# Edits to a minibinder against an NTP transferase domain-containing protein

The target is an NTP transferase domain-containing protein from Sphingomonadaceae, possibly one domain of a longer chain. The site spans an arginine-rich helix, a neighboring strand and nearby loops.

Target sequence: MRAAIVLAAGRSRRFGQANKLLARYRGKRLVEHAVAAALAAPAGRVIIVAGGDVRVARAVRALGGPRLSVVTSLARHRHANLKRGLQALRAHENEVFVFLGDMPDCPQGIGRRLAGKKGNFVRAVHRCVPGHPILIRNPRAVRARLERGKRPFESGQAVRIEAGKGAIRDIDRPGDLR

Starting binder, 71 residues: GREEIERAIAWLQRNINLAQELIDETKAKLAAAGRTASAERRETLRSDIADFEGMKQRLEEAKAYYERLLQ

Computed backbone of the complex, before any changes:
């Protein structure tokens, strides 16, 4: 069975004191786009890894529904935040999608496309640039690697799916919201 | 510096307070749902409360760490 993780723990230095995940992008908060993409993937549950800004958890809960879980990571780096999300998996959740909360333009249907490919790691890309989402088919092994301080997988291990520029586009600056 | 630590403490306290509001709101939803809500819905609300309590706990631990730096 599959779950999805949305990594949403980062701070937005280039947004000043504001959290970019709460900024409006095409009528919704930025993080809501990533959560919607995760909810559309073939996964039974979506785990949001929120940071210390509780307003992100509030925004996610306002979306409602029984499939959302929120966990907290106060760590400063993505691998520790991913580890926290992997720790929240249930025993029967043997595969996991990983989405980034600041990537609002995930291609439609990308979760099913990733699930249709063989391999321990399947990753959306655009013109050879690695992107998201990623499907991990042995999250217990990835968690063990992260606990030893290793990267989650080596770049050559991932089966790649060309998914367009939405697979690599993140929001880093207020101007990117246009 | 001392001012940066004090700002972090204030920010953490604001978020602790908001986490408590979410806990209280979710507990009120659970109480209002009562026995007419499905077992699945009640368990979801209890799980949400536990998640927000965990969030509050981590924020309190971080605040205590920063308070120690001022001693």
């Amino acid at each position: 069975m599959r779950a999805a993780i949305v990594l949403a723990a980062g701070r937005s230095r280039r947004f000043g004191q504001a959290n970019k995940l709460l900024a409006r992008y095409r009528g919704k908060r930025l993080v809501e786009h990533a959560v919607a993409a995760a909810l559309a993937a073939p996964a039974g549950r979506v785990i949001i890894v929120a940071g210390g800004d509780v307003r992100v958890a509030r925004a996610v809960r306002a979306l409602g529904g029984p499939r959302l879980s929120v966990v907290t990571s106060l760590a400063r780096h993505r691998h520790a935040n991913l580890k926290r999300g992997l720790q929240a998996l249930r025993a029967h959740e043997n595969e996991v999608f990983v989405f980034l909360g600041d990537m609002p333009d995930c291609p439609q249907g990308i979760g099913r496309r990733l699930a249709g490919k063989k391999g321990n790691f399947v990753r959306a890309v655009h013109r050879c640039v690695p992107g998201h989402p990623i499907l991990i088919r042995n999250p217990r092994a990835v968690r063990a690697r992260l606990e030893r301080g290793k990267r989650p997988f080596e770049s050559g291990q991932a089966v790649r799916i060309e998914a367009g520029k939405g697979a690599i586009r993140d929001i880093d600056r207020p101007g990117d919201l246009r | 510096g001392r001012e940066e630590i004090e700002r972090a403490i204030a920010w953490l306290q604001r978020n602790i307070n908001l986490a408590q509001e979410l806990i209280d709101e979710t507990k009120a939803k659970l109480a209002a749902a009562g026995r007419t809500a499905s077992a699945e819905r009640r368990e979801t609300l209890r799980s949400d409360i536990a998640d927000f309590e965990g969030m509050k706990q981590r924020l309190e631990e971080a605040k205590a760490y920063y308070e120690r730096l001022l001693q």

The binder's first helix meets target Val54 and Arg58, while its second runs past target Pro66, Arg61, Val70 and Thr72. All structures and effects on binding are computed, not measured. Each round edits the best design so far, called the reference, and is compared with it.

## Round 1: leucine 22 to lysine, leucine 59 to isoleucine

Predicted affinity falls sharply with this pair, and no reliable binding pose emerges. In the reference, binder Leu22 rests against target Arg58, and Leu59 against target Gly52. Lysine may be repelled by the arginine, but its effect cannot be separated from the isoleucine's.

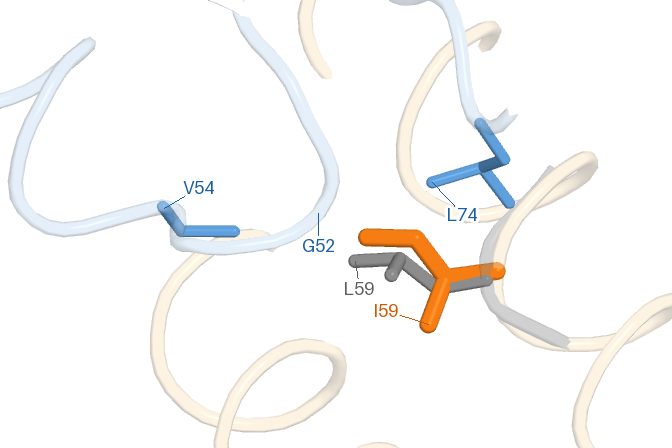
Leucine 59 to isoleucine, overlaid on the reference pose near target Gly52, Val54 and Leu74, with the old side chain gray, the new one orange and target residues blue. In every panel, a dashed line is a polar contact in that particular model; the text goes by what most predictions agree on, which may be fewer bonds.

## Round 2: leucine 18 to phenylalanine, leucine 22 to threonine

These edits are predicted to be harmful. Binder Leu18 touches target Val54, Arg55 and Arg58, whereas Phe18 keeps only the first two. Thr22 adds a hydrogen bond to target Arg58, but the second helix loses some contacts while gaining others. The new polar bond apparently does not compensate for replacing two leucines.

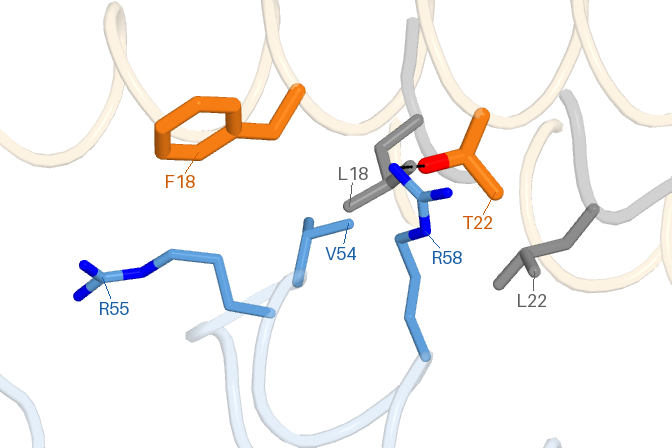
Leucine 18 to phenylalanine and leucine 22 to threonine, with target Val54, Arg55 and Arg58.

## Round 3: asparagine 15 to glutamine

This edit is computed to be unfavorable. Binder Asn15, in the first helix, both nestles against target Val54 and hydrogen-bonds to its backbone. Gln15 keeps only the bond, and the pose shifts, suggesting that the longer side chain fits less closely.

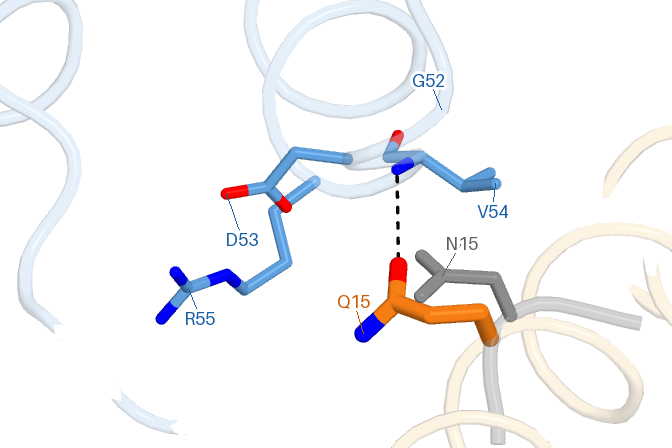
Asparagine 15 to glutamine, with target Gly52, Asp53, Val54 and Arg55.

## Round 4: leucine 18 to phenylalanine, leucine 59 to serine

The combination is predicted to be strongly deleterious, leaving the binder's placement uncertain. It puts a bulky ring where Leu18 meets the target helix and removes the nonpolar side chain that covers target Gly52. Either edit could be responsible.

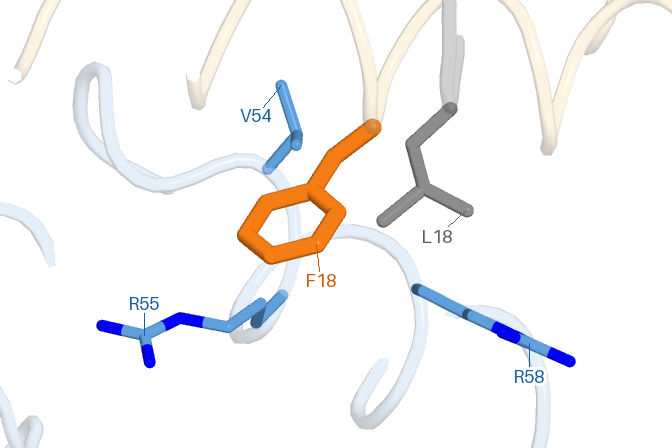
Leucine 18 to phenylalanine, with target Val54, Arg55 and Arg58.

## Round 5: tryptophan 11 to arginine

The edit is predicted to be neutral, and the reference stays. Binder Trp11 lies over target Gly52 and Asp53, while Arg11 finds no lasting partner. The ring's contacts seem dispensable in this pose.

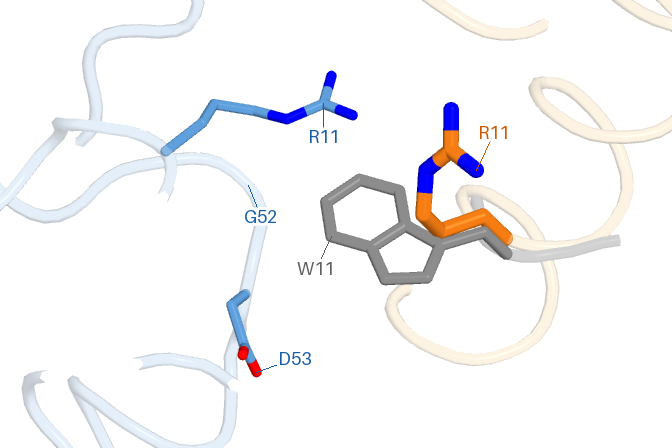
Tryptophan 11 to arginine, with target Arg11, Gly52 and Asp53.

## Round 6: asparagine 15 to threonine

Predicted affinity falls steeply, and the complex cannot be modelled with confidence. Threonine is shorter than asparagine and lacks its amide, so it may not reach the backbone of target Val54. Together with the glutamine result, this suggests that both length and bonding geometry matter here.

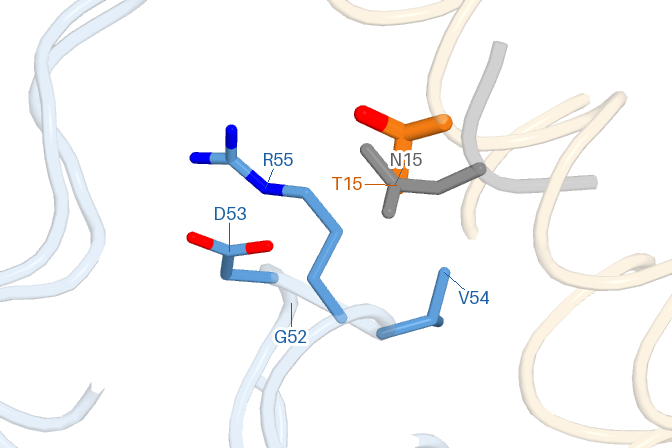
Asparagine 15 to threonine, with target Gly52, Asp53, Val54 and Arg55.

## Round 7: alanine 19 to isoleucine, methionine 55 to isoleucine

This pair is computed to be highly unfavorable and yields no dependable pose. Binder Ala19 and Met55 flank target Val54 from different helices, with Met55 also reaching target Ala57 and Thr72. Isoleucine branches close to the backbone and might crowd either position.

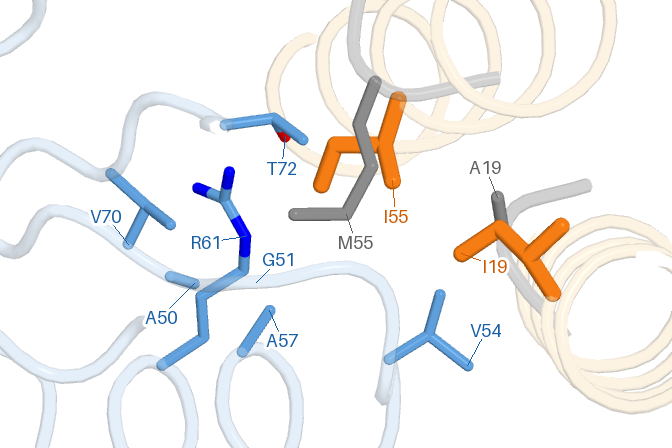
Alanine 19 to isoleucine and methionine 55 to isoleucine, with target residues including Val54, Ala57 and Thr72.

## Round 8: asparagine 15 to threonine, leucine 18 to phenylalanine

Together these are predicted to be very harmful, with no trustworthy pose. Both binder positions touch target Val54 in the reference. Thr15 alone gives a similar result, so this round says little about the phenylalanine.

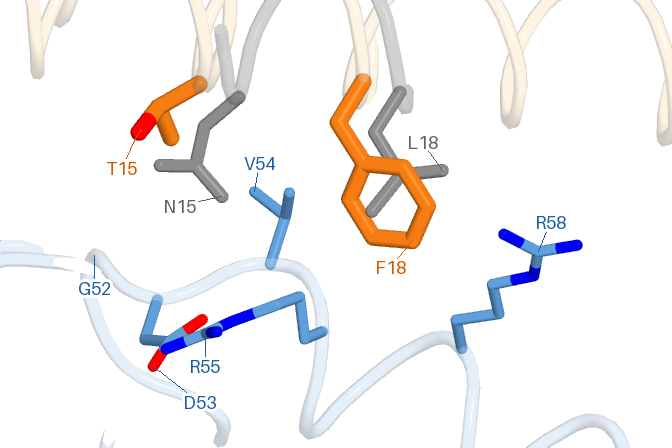
Asparagine 15 to threonine and leucine 18 to phenylalanine, with target Asp53, Val54, Arg55 and Arg58.

## Round 9: arginine 41 to glutamine, threonine 44 to asparagine

The pair is predicted to be beneficial and is carried into a new reference. In the binder's second helix, Arg41 has no stable contact, whereas Gln41 leans on target Pro66. Thr44 simply touches that proline, but Asn44 hydrogen-bonds to its backbone and to target Ser69 and Arg90.

The pose shifts, bringing binder Glu21 and Glu25 into salt bridges with target Arg58, while binder Phe52 leaves target Arg61. The added amides and the removal of a positive charge plausibly suit this basic surface, though neither edit is tested alone.

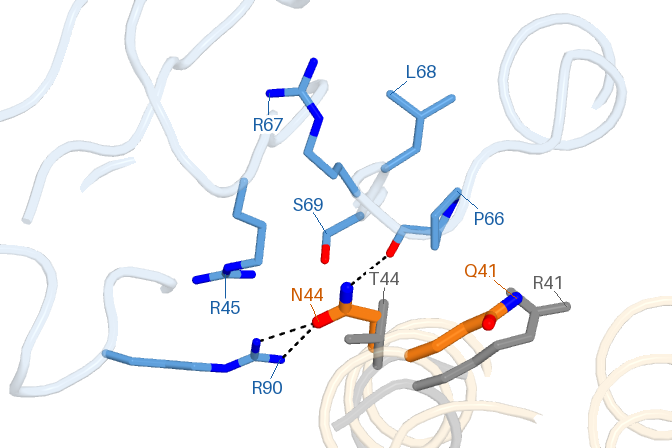
Arginine 41 to glutamine and threonine 44 to asparagine, with the old binder overlaid on the new pose near target Pro66, Ser69 and Arg90.

## Round 10: leucine 22 to aspartate, leucine 45 to glutamate

Predicted affinity falls substantially, and no pose is well supported. Binder Leu22 now sits among target Ala57, Arg58 and Arg61, while Leu45 only grazes Arg61. Acids might seem suited to arginines, but nonpolar contact with the arginine stems, or within the binder, may matter more.

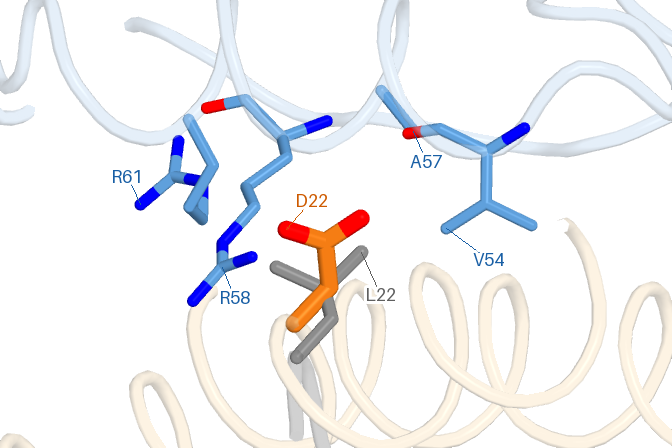
Leucine 22 to aspartate, overlaid on the reference pose near target Val54, Ala57, Arg58 and Arg61.

## Round 11: glutamate 21 to leucine, phenylalanine 52 to glutamate

These edits are computed to be severely unfavorable, and the binding mode becomes unclear. One removes binder Glu21's salt bridge with target Arg58. The other puts a charge where Phe52 covers target Val70 and Thr72. Either loss could explain the result.

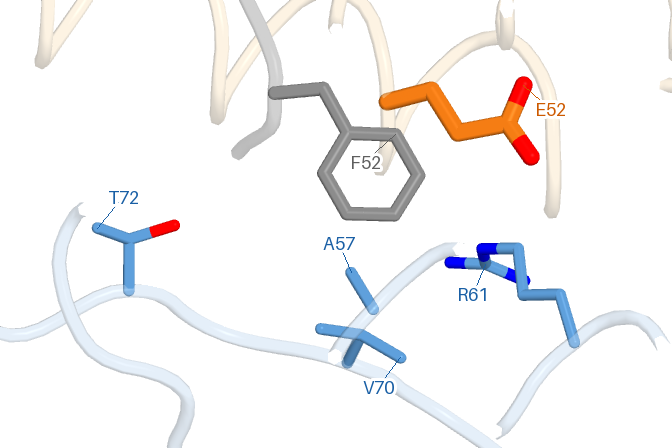
Phenylalanine 52 to glutamate, with target Ala57, Arg61, Val70 and Thr72.

## Round 12: methionine 55 to leucine

This edit is predicted to be helpful and joins the reference. Binder Met55 contacts target Val54 and Thr72, whereas Leu55 contacts Thr72 and Leu74. Binder Ala8 and Trp11 also reach target Phe15, although Ala19 loses touch with target Val54. Leucine, less flexible than methionine and more comfortable in a helix than isoleucine, may fit this nonpolar patch better.

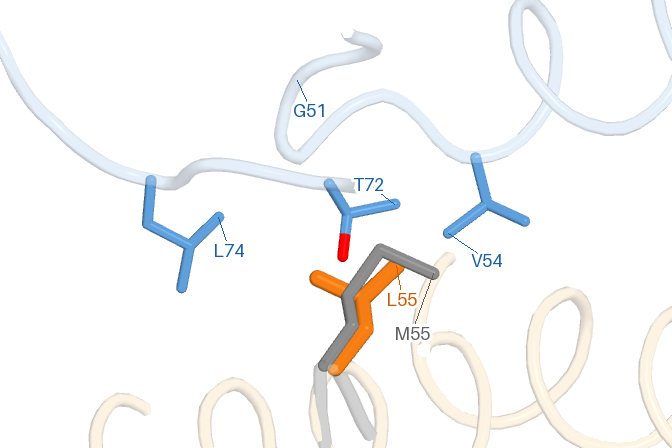
Methionine 55 to leucine, with target Gly51, Val54, Thr72 and Leu74.

## Round 13: glycine 34 to arginine

The edit is predicted to be harmless but brings no gain, and is not kept. Neither residue at this binder loop position engages the target persistently.

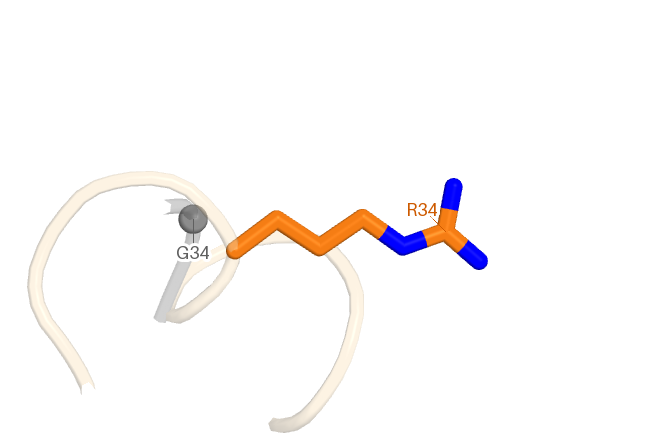
Glycine 34 to arginine, with no target residue close enough to draw.

## Round 14: arginine 46 to lysine, aspartate 51 to glutamine

Predicted affinity is essentially unchanged, so the reference stands. Binder position 46 has no regular target partner either way. Like Asp51, Gln51 touches target Val71 and hydrogen-bonds to Thr72, but a hydrogen bond replaces the salt bridge with target Arg84. Polar bonding may therefore matter more here than charge.

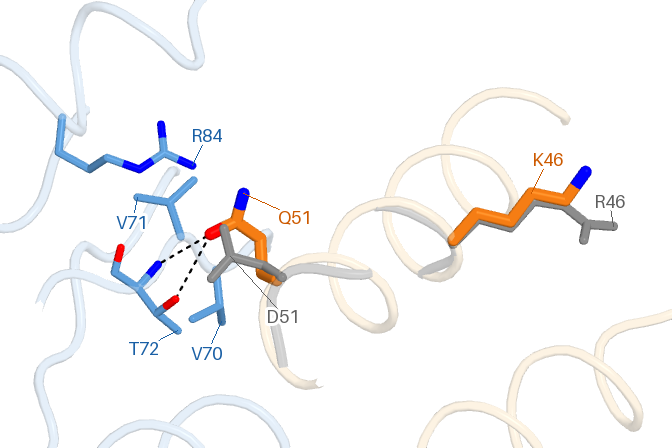
Arginine 46 to lysine and aspartate 51 to glutamine, with target Val70, Val71, Thr72 and Arg84.

## Round 15: serine 38 to proline

This edit is predicted to be neutral and is not retained. Proline restricts the binder's loop, but neither side chain holds a contact with the target.

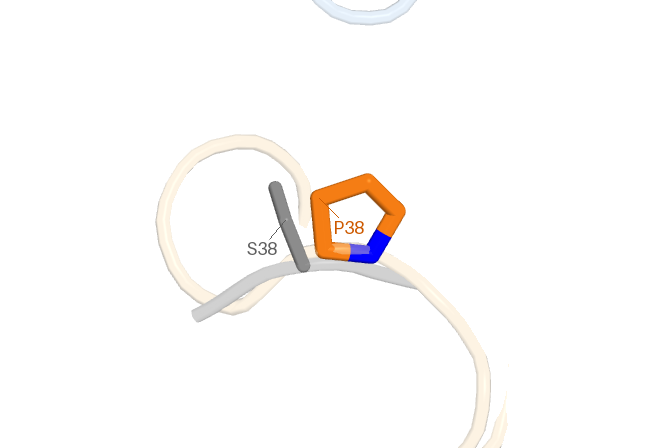
Serine 38 to proline, with no target residue near enough to show.

## The final design

The best design comes from round 12 and carries Gln41, Asn44 and Leu55. Its interface is modelled confidently, and its predicted binding is far better than the starting binder's.

Final sequence: GREEIERAIAWLQRNINLAQELIDETKAKLAAAGRTASAEQRENLRSDIADFEGLKQRLEEAKAYYERLLQ

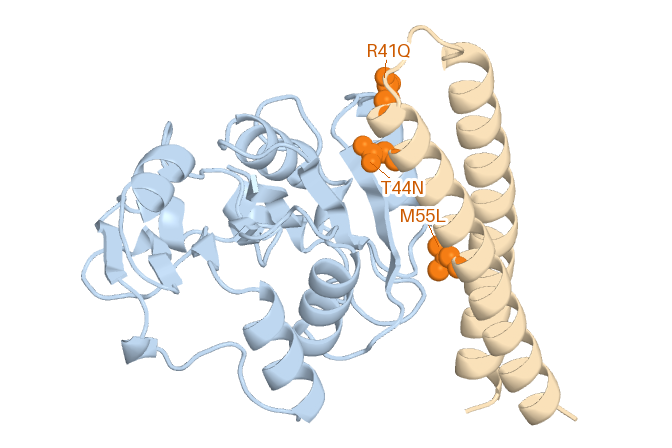
The final complex, with the target pale blue, the binder pale orange and the changed side chains as orange spheres.

## What the target wants from a binder

On the binder's first helix, the predictions favor asparagine at 15 for the backbone of target Val54, leucines at 18 and 22 against the target helix, and glutamates at 21 and 25 facing target Arg58.

On the second helix, they favor the Gln41 and Asn44 pair near target Pro66, and aspartate or glutamine at 51 for target Thr72 and Arg84. Binder Asp48 pairs with target Arg61 but is never varied. Phe52, Leu55 and Leu59 supply nonpolar cover for target Val70, Thr72 and Leu74. Binder loop positions 34 and 38 tolerate the edits tried.

The clearest thing to avoid is threonine or glutamine at binder position 15. The predictions also disfavor phenylalanine at 18, polar or charged residues at 22 and 52, and replacing Leu59, although that evidence comes only from paired edits.